# A helical minibinder against a DNA repair methyltransferase

A phenylalanine in a loop near the N terminus marks this site on methylated-DNA--[protein]-cysteine S-methyltransferase from Verrucomicrobiota. Beside its ring lie a pair of prolines and a helix from near the C terminus.

Target sequence: MPHTLFPTPFGTCGIAWNDQGLTGVQFPEDPPEHTEKRLVTRTGSEGPGEPPPWVRESIADIQSILAGTARSPAKPRLDWSRVGEFQRKVYEAAMRIPPGQTRTYGDLAREVGLGPTGARAVGHAMGTNPWVLLMPCHRVVGANGKLVGFSASGGKHTKSRLLAIEQGDFFA

The starting binder has 76 residues and meets the site with two helices: SAELEFYAESARALLRRMERSERRYRERKARKAADGDDDDDDDEEEFESIYKFFAKAFERNLKKFLRLRKEALEAQ

In silico complex, binder last:
Amino acid sequence: MPHTLFPTPFGTCGIAWNDQGLTGVQFPEDPPEHTEKRLVTRTGSEGPGEPPPWVRESIADIQSILAGTARSPAKPRLDWSRVGEFQRKVYEAAMRIPPGQTRTYGDLAREVGLGPTGARAVGHAMGTNPWVLLMPCHRVVGANGKLVGFSASGGKHTKSRLLAIEQGDFFA
Amino acid sequence: SAELEFYAESARALLRRMERSERRYRERKARKAADGDDDDDDDEEEFESIYKFFAKAFERNLKKFLRLRKEALEAQ
Repeated sequence: MPHTLFPTPFGTCGIAWNDQGLTGVQFPEDPPEHTEKRLVTRTGSEGPGEPPPWVRESIADIQSILAGTARSPAKPRLDWSRVGEFQRKVYEAAMRIPPGQTRTYGDLAREVGLGPTGARAVGHAMGTNPWVLLMPCHRVVGANGKLVGFSASGGKHTKSRLLAIEQGDFFA
Repeated sequence: SAELEFYAESARALLRRMERSERRYRERKARKAADGDDDDDDDEEEFESIYKFFAKAFERNLKKFLRLRKEALEAQ
């Protein structure tokens, strides 16, 4: 289970994988040394390695997203065995949200067949997202458009920053 | 070098986005003021937060570019 680090306009990111797919994506941390440590802790990576072509494709997608030149990423190869069946359903629903659009936690809960109280479970799933950017938890927001943050690397401002990157300006 | 070009391009792209977004924000604010709508405290806080985030990224990329350029010149 290797990993690698790569540059982006917002700092050094990390990505990890195995034979089944991507095991994690890590936003830049401050200080930068924490990025690799956090990635290794979350994924159990055994050390650095050369990314195969399908991982390099995901790296390029992340770099394009953060450079403000992206569309939707190509369908990434994710190691789904690392998450539960409920998490997978929620993540697949979130991955259908186009760039520049959002859904509420309640919207996703209804889409996957939960009742009104399912929004908390969806929120928890967003907070445990292993693949930030590629699984677009930032497009899932609270009612009234409030950016209630569940993030692998930041608070409420991480969602608004990622949405601003995707929407071409800060107030789309 | 490819690394040098990456940070130069990243800094330029960030600056262009910041300038465009600030211009759009000023135009929106002026339009709201002309219509008598002055509920802009939440909008200004959000704009400033995002602007600072992009500005920090711009500064990091510019500093990396300048350092790498200096090192390249000293190696010649």

All structures are computed, and every verdict on binding comes from a predicted interface score, not a measurement. Each step alters the binder and is compared with the reference, the best design so far.

## The aromatic loop and its neighboring helix

Step 1, Phe6Arg/Phe53Met, is predicted to be harmful. In the starting binder, Phe6 on the first helix lies against target Pro7 and Thr8, while Phe53 on the second covers target Phe10, Arg161 and Ile165. Without these rings the binder cannot be placed reliably, and either change could be responsible.

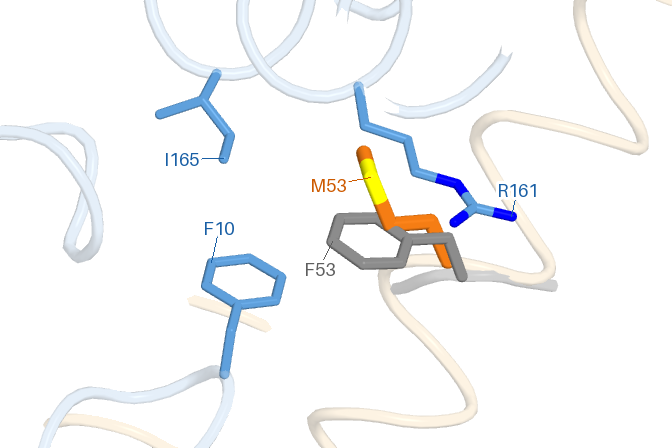
Phe53Met, overlaid on the earlier pose near target Phe10, Arg161 and Ile165, with the old side chain gray, the new one orange and target residues blue. Only one of the repeated predictions is pictured each time, with dashes for its possible hydrogen bonds; the discussion ignores those that don't recur across predictions.

With Arg17Leu in step 2, the modelled interaction gets much stronger. Arg17, on the first helix, touches target Ile165 and hydrogen-bonds to the backbone of Ala164 and Ile165. Leucine keeps only the nonpolar contact, but binder Arg20 takes over the bond to Ala164, and binder Ala13 and Leu14 reach target Ala67 and Pro9. A compact hydrophobic residue probably seats the helix better, outweighing a lost salt bridge from binder Arg24 to target Asp169. This design becomes the reference.

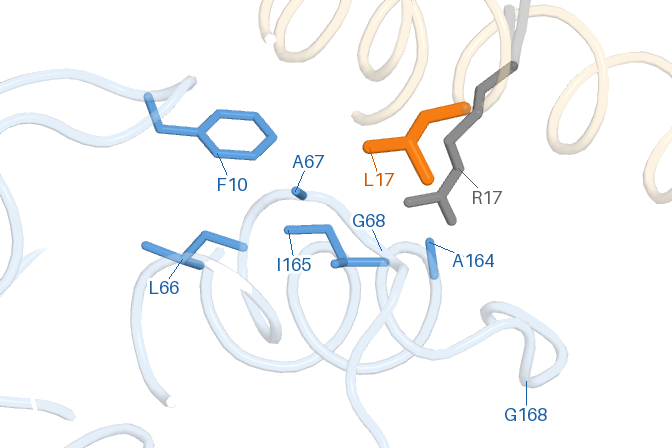
Arg17Leu among target Phe10, Ala67, Ala164 and Ile165.

Step 3, Glu46Ser/Phe53Gln, is computed to be strongly unfavorable. On the second helix, Glu46 hydrogen-bonds to target Ser160, a bond the shorter serine lacks. Gln53 bonds to target Arg161 but gives up the ring's contacts with target Phe10 and Phe27. Both losses are plausible causes.

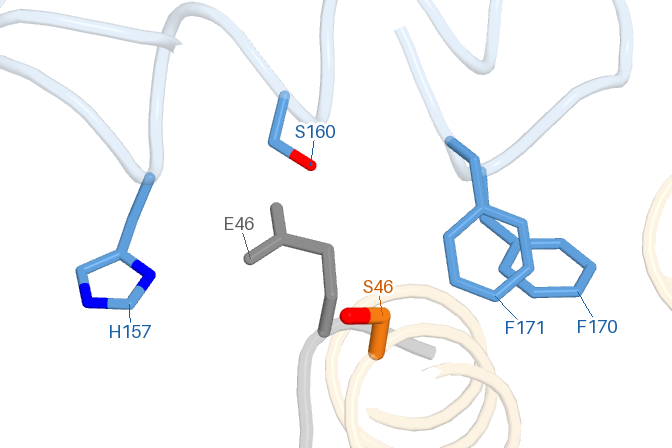
Glu46Ser near target His157, Ser160, Phe170 and Phe171.

Ser49Asn/Phe53Trp, in step 4, is predicted to be beneficial. Binder Ser49 bonds only to target His157, whereas the asparagine amide reaches both His157 and Arg161. The larger indole of Trp53 keeps target Phe10, Phe27 and Arg161 and adds Ile165. The two changes share the credit and enter the reference together.

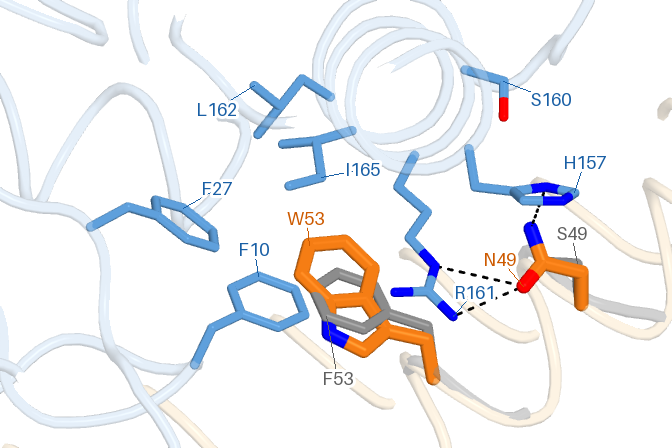
Ser49Asn/Phe53Trp with target Phe10, Phe27, His157, Arg161 and Ile165.

In step 5, Ile50Gln is far inferior by the score. Binder Ile50 rests on Ser160, Arg161 and Ala164 of the target helix, and glutamine leaves no dependable pose. Burying an amide in place of a branched hydrocarbon is probably too costly.

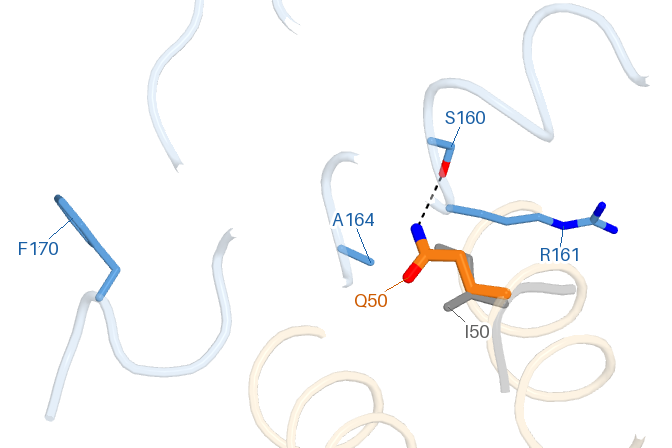
Ile50Gln beside target Ser160, Arg161 and Ala164.

## The edges of the interface

Step 6, Phe6Met/Phe47Val, is predicted to be very harmful. Met6 keeps target Thr8 but trades Pro7 for Pro9 and Gln63. Phe47, on the second helix, has no consistent target partner, while valine touches target Phe171. The binder shifts, and its Leu14 leaves target Pro9 and Phe10. This step alone cannot divide the blame.

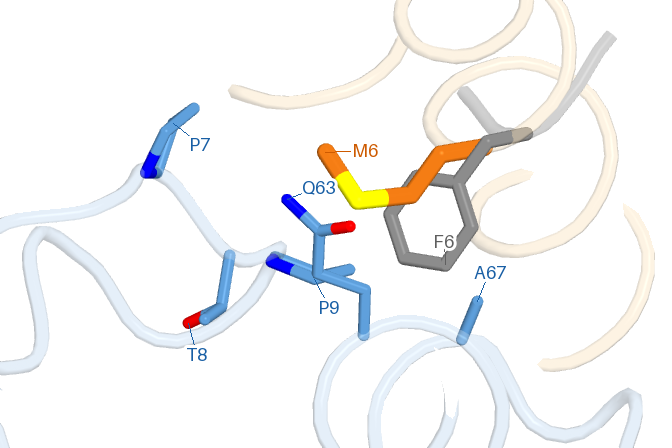
Phe6Met near target Pro7, Thr8, Pro9 and Gln63, with the old binder overlaid on the new pose.

Tyr7Trp, in step 7, makes the modelled interaction much weaker. Binder Tyr7 only grazes target Pro7. Tryptophan lies against both Pro7 and Thr8, but the binder moves and its Phe6 loses those same partners. The new ring seems to compete with its neighbor for one small surface.

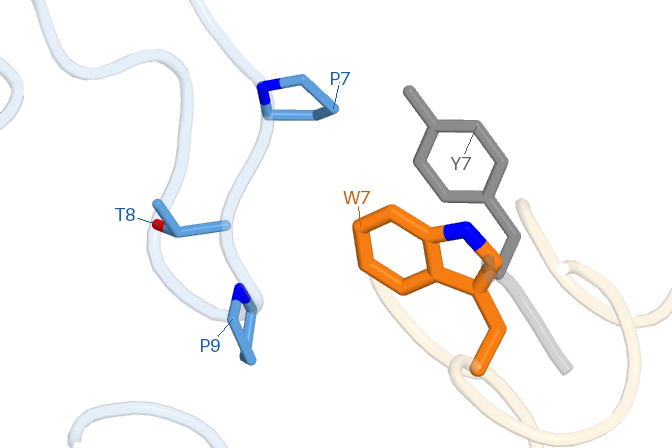
Tyr7Trp beside target Pro7, Thr8 and Pro9.

Step 8, Phe47Gly, is computed to be highly unfavorable. Neither residue holds a steady target contact, so direct contacts do not explain the result. The pose changes, and binder Leu14 loses target Phe10. Phe47 may support the binder's own fold, and glycine also tends to destabilize helices.

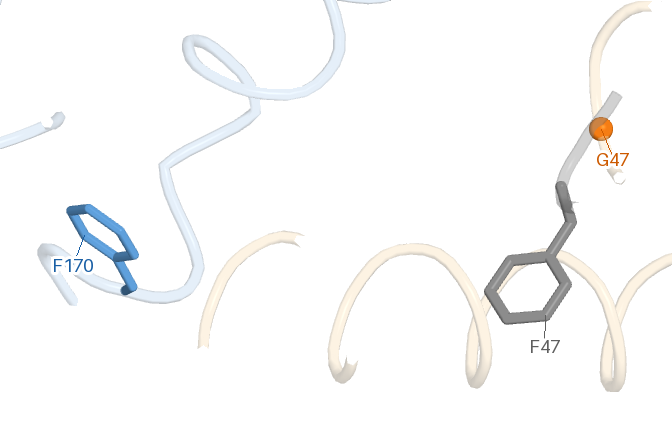
Phe47Gly near target Phe170.

In step 9, Phe6Pro/Asp43Ala is predicted to be strongly deleterious. Proline, which can distort a helix, abandons target Pro7 and Thr8, and alanine drops the faint contact of binder Asp43 with target Phe171. As the pose moves, binder Ser10 and Leu14 lose target Pro9. Proline is the likelier cause, though it is not tested alone.

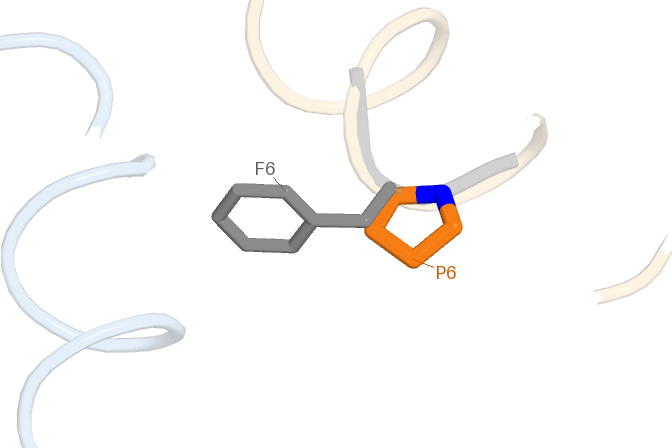
Phe6Pro, with the old binder overlaid on the new pose and no target residue close enough to be drawn.

## Around the central ring and the proline loop

Phe47Leu/Ala57Val, in step 10, is far inferior by the score. Leu47 picks up target Phe171. Binder Ala57, on the second helix, sits against target Phe10, whereas valine meets Pro9 instead, and the repositioned binder loses Leu14's hold on both. Crowding at 57, weaker internal support at 47, or both could account for this.

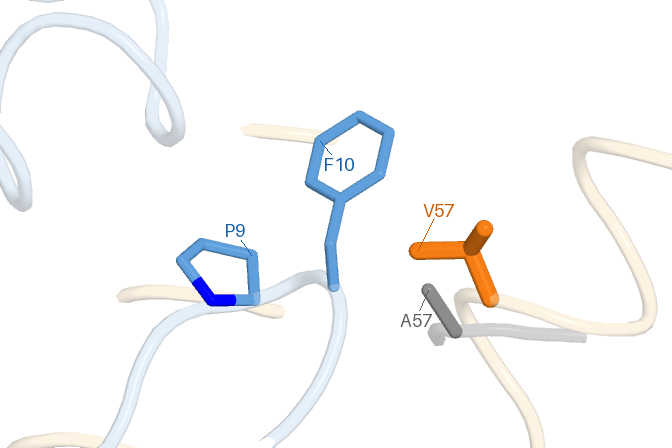
Ala57Val beside target Pro9 and Phe10.

With Phe54Tyr in step 11, the modelled interaction gets far weaker. Binder Phe54 nestles among target Phe10, Ala164 and Ile165. Tyrosine keeps Phe10 and bonds to the backbone of Arg161, but loses the other two, while binder Ile50 comes away from target Ser160 and Arg161. Accommodating the hydroxyl apparently costs more packing than its bond repays.

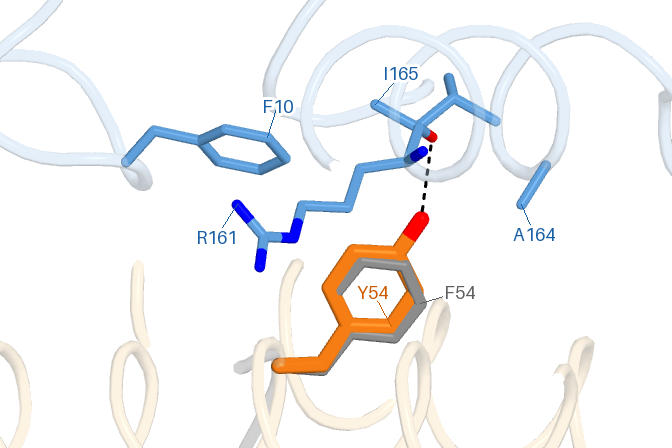
Phe54Tyr among target Phe10, Arg161, Ala164 and Ile165.

Step 12, Phe6Met alone, is predicted to be deleterious. As in step 6, methionine exchanges target Pro7 for Pro9 and Gln63 and the pose moves; here binder Arg20 loses its bond to target Ala164. A flexible chain seems to position the helix less well than the phenyl ring. The larger drop in step 6 suggests that Phe47Val carries its own cost.

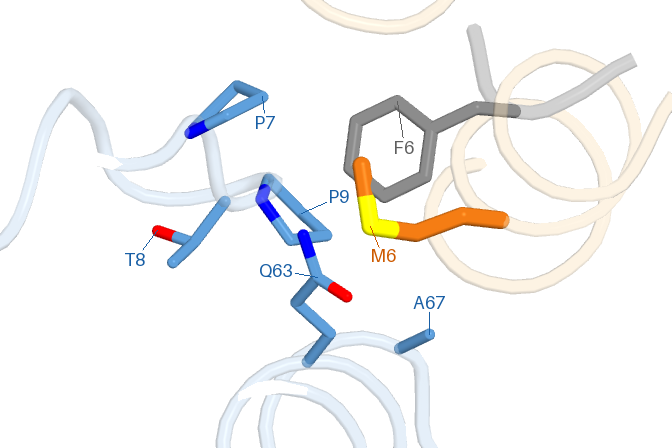
Phe6Met beside target Pro7, Thr8, Pro9 and Gln63.

Step 13, Phe6Arg/Trp53Ile, is computed to be very unfavorable. It removes the rings covering target Pro7 and Thr8 and the patch around target Phe10 and Phe27, and no trustworthy pose emerges. As in step 1, the two effects cannot be separated.

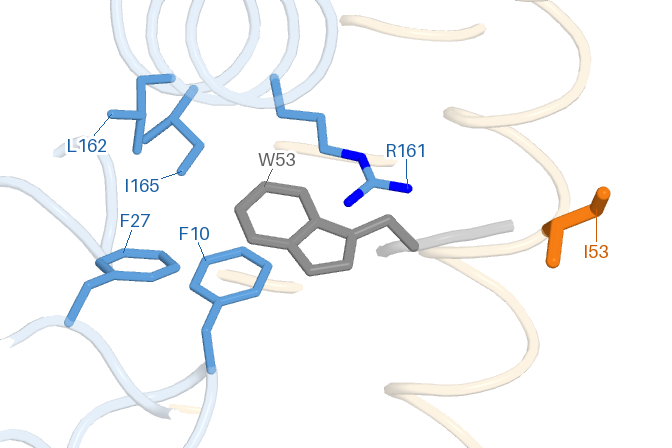
Trp53Ile, overlaid on the earlier pose near target Phe10, Phe27, Arg161 and Ile165.

Phe6Tyr/Phe47Ala, in step 14, is predicted to be highly harmful. The binder's placement becomes uncertain, so it is unknown whether tyrosine could keep target Pro7 and Thr8. Given step 8, losing the ring at 47 might suffice, although the added hydroxyl may contribute.

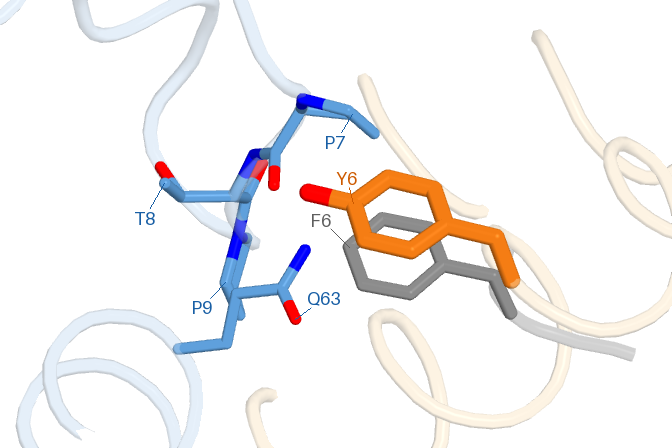
Phe6Tyr, overlaid on the earlier pose near target Pro7, Thr8, Pro9 and Gln63.

In step 15, Ala57Lys leaves the modelled interaction much weaker. A long, charged chain replaces the methyl group that meets target Phe10, and no reliable pose results. Together with the valine variant, this suggests there is little spare room at 57.

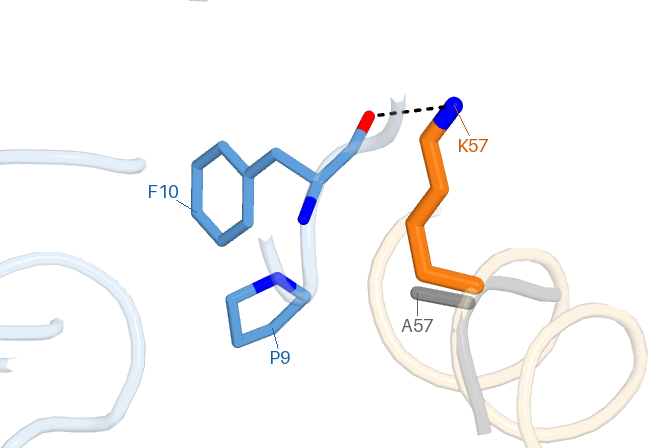
Ala57Lys near target Pro9 and Phe10.

Step 16, Trp53Tyr, is inferior by the score. Tyrosine retains target Phe10 and Arg161 but loses Phe27 and Ile165. The broader indole probably spans this patch better than a single ring with a polar tip.

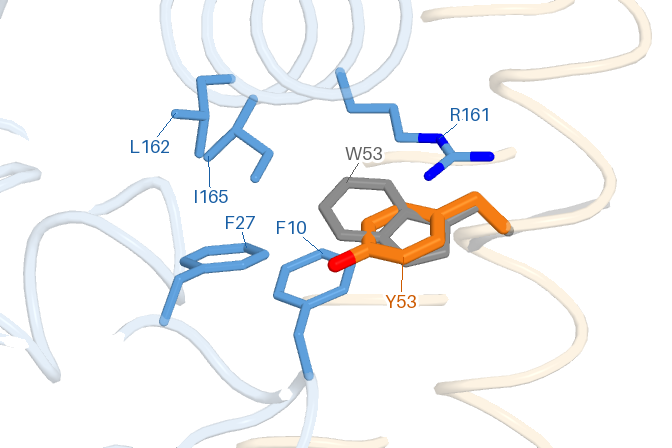
Trp53Tyr among target Phe10, Phe27, Arg161 and Ile165.

Leu14Thr, in step 17, is predicted to be helpful. On the first helix, Leu14 touches target Pro9 and Phe10. Threonine keeps only Phe10, but binder Leu17 now reaches that ring too. The smaller side chain may let the helix settle closer, and the change joins the reference.

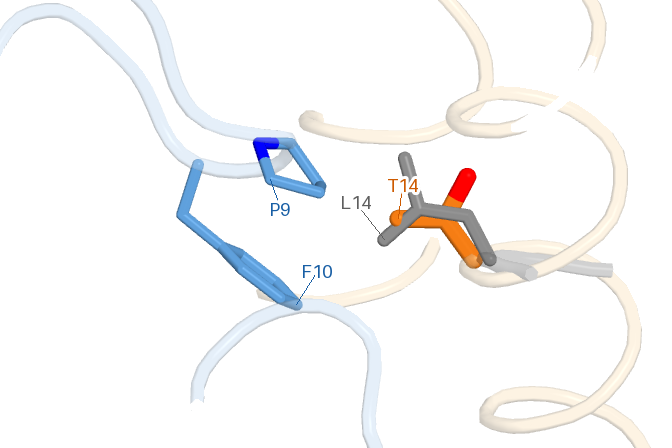
Leu14Thr beside target Pro9 and Phe10.

## The target's tail

Step 18, Arg28Tyr, is predicted to be neutral. Binder Arg28, on the first helix, has no lasting target contact. Tyrosine meets target Phe171, as binder Tyr25 and Phe47 now also do. This terminal stretch may be too mobile to reward extra packing, and the reference stays as it is.

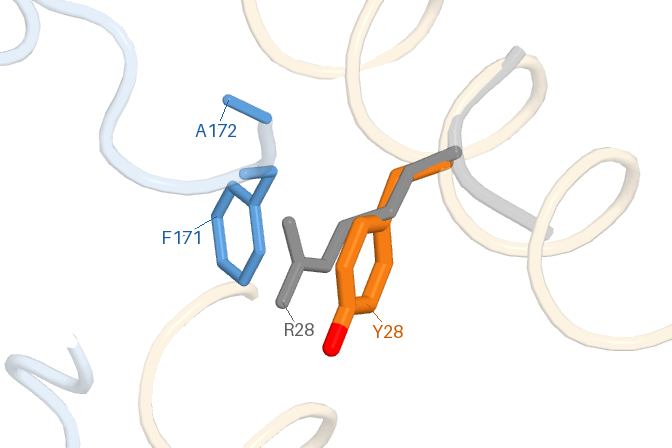
Arg28Tyr near target Phe171 and Ala172.

## The whole interface

The best design is that of step 17, carrying Leu14Thr/Arg17Leu/Ser49Asn/Phe53Trp. Its interface is modelled with confidence, and it is far superior to the starting binder by the score.

Final sequence: SAELEFYAESARATLRLMERSERRYRERKARKAADGDDDDDDDEEEFENIYKWFAKAFERNLKKFLRLRKEALEAQ

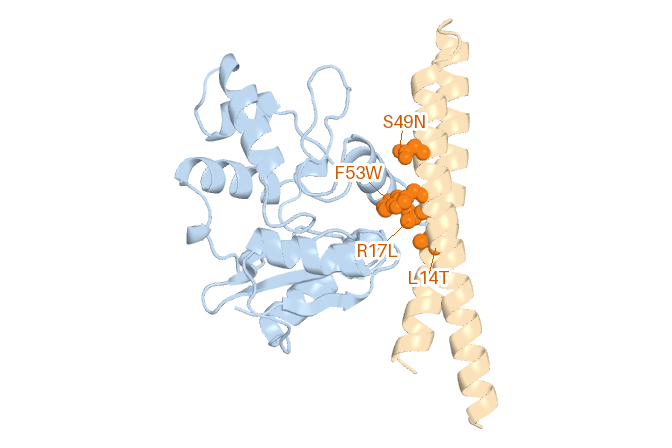
The final complex, with the target pale blue, the binder pale orange and the side chains that differ from the start as orange spheres.

The predictions favor a close, mostly nonpolar enclosure of target Phe10 and Ile165. On the binder, that means leucine at 17, tryptophan at 53, phenylalanine at 54, and small residues at 14 and 57, here threonine and alanine. Hydrophobic Ile50 covers the target helix, and Phe6 holds target Pro7 and Thr8. Polar groups suit the rim, where binder Glu46 and Asn49 bond to target His157, Ser160 and Arg161, and binder Arg20 and Asn61 bond to the target backbone.

The same predictions argue against polar groups at binder positions 50 and 54, larger residues at 7 and 57, and smaller ones at 53. They also disfavor replacing Phe6 or Phe47, even though the latter has no steady target contact. Extra contacts with target Phe171 bring no predicted gain in these steps, and new contacts that displace the central packing are best avoided.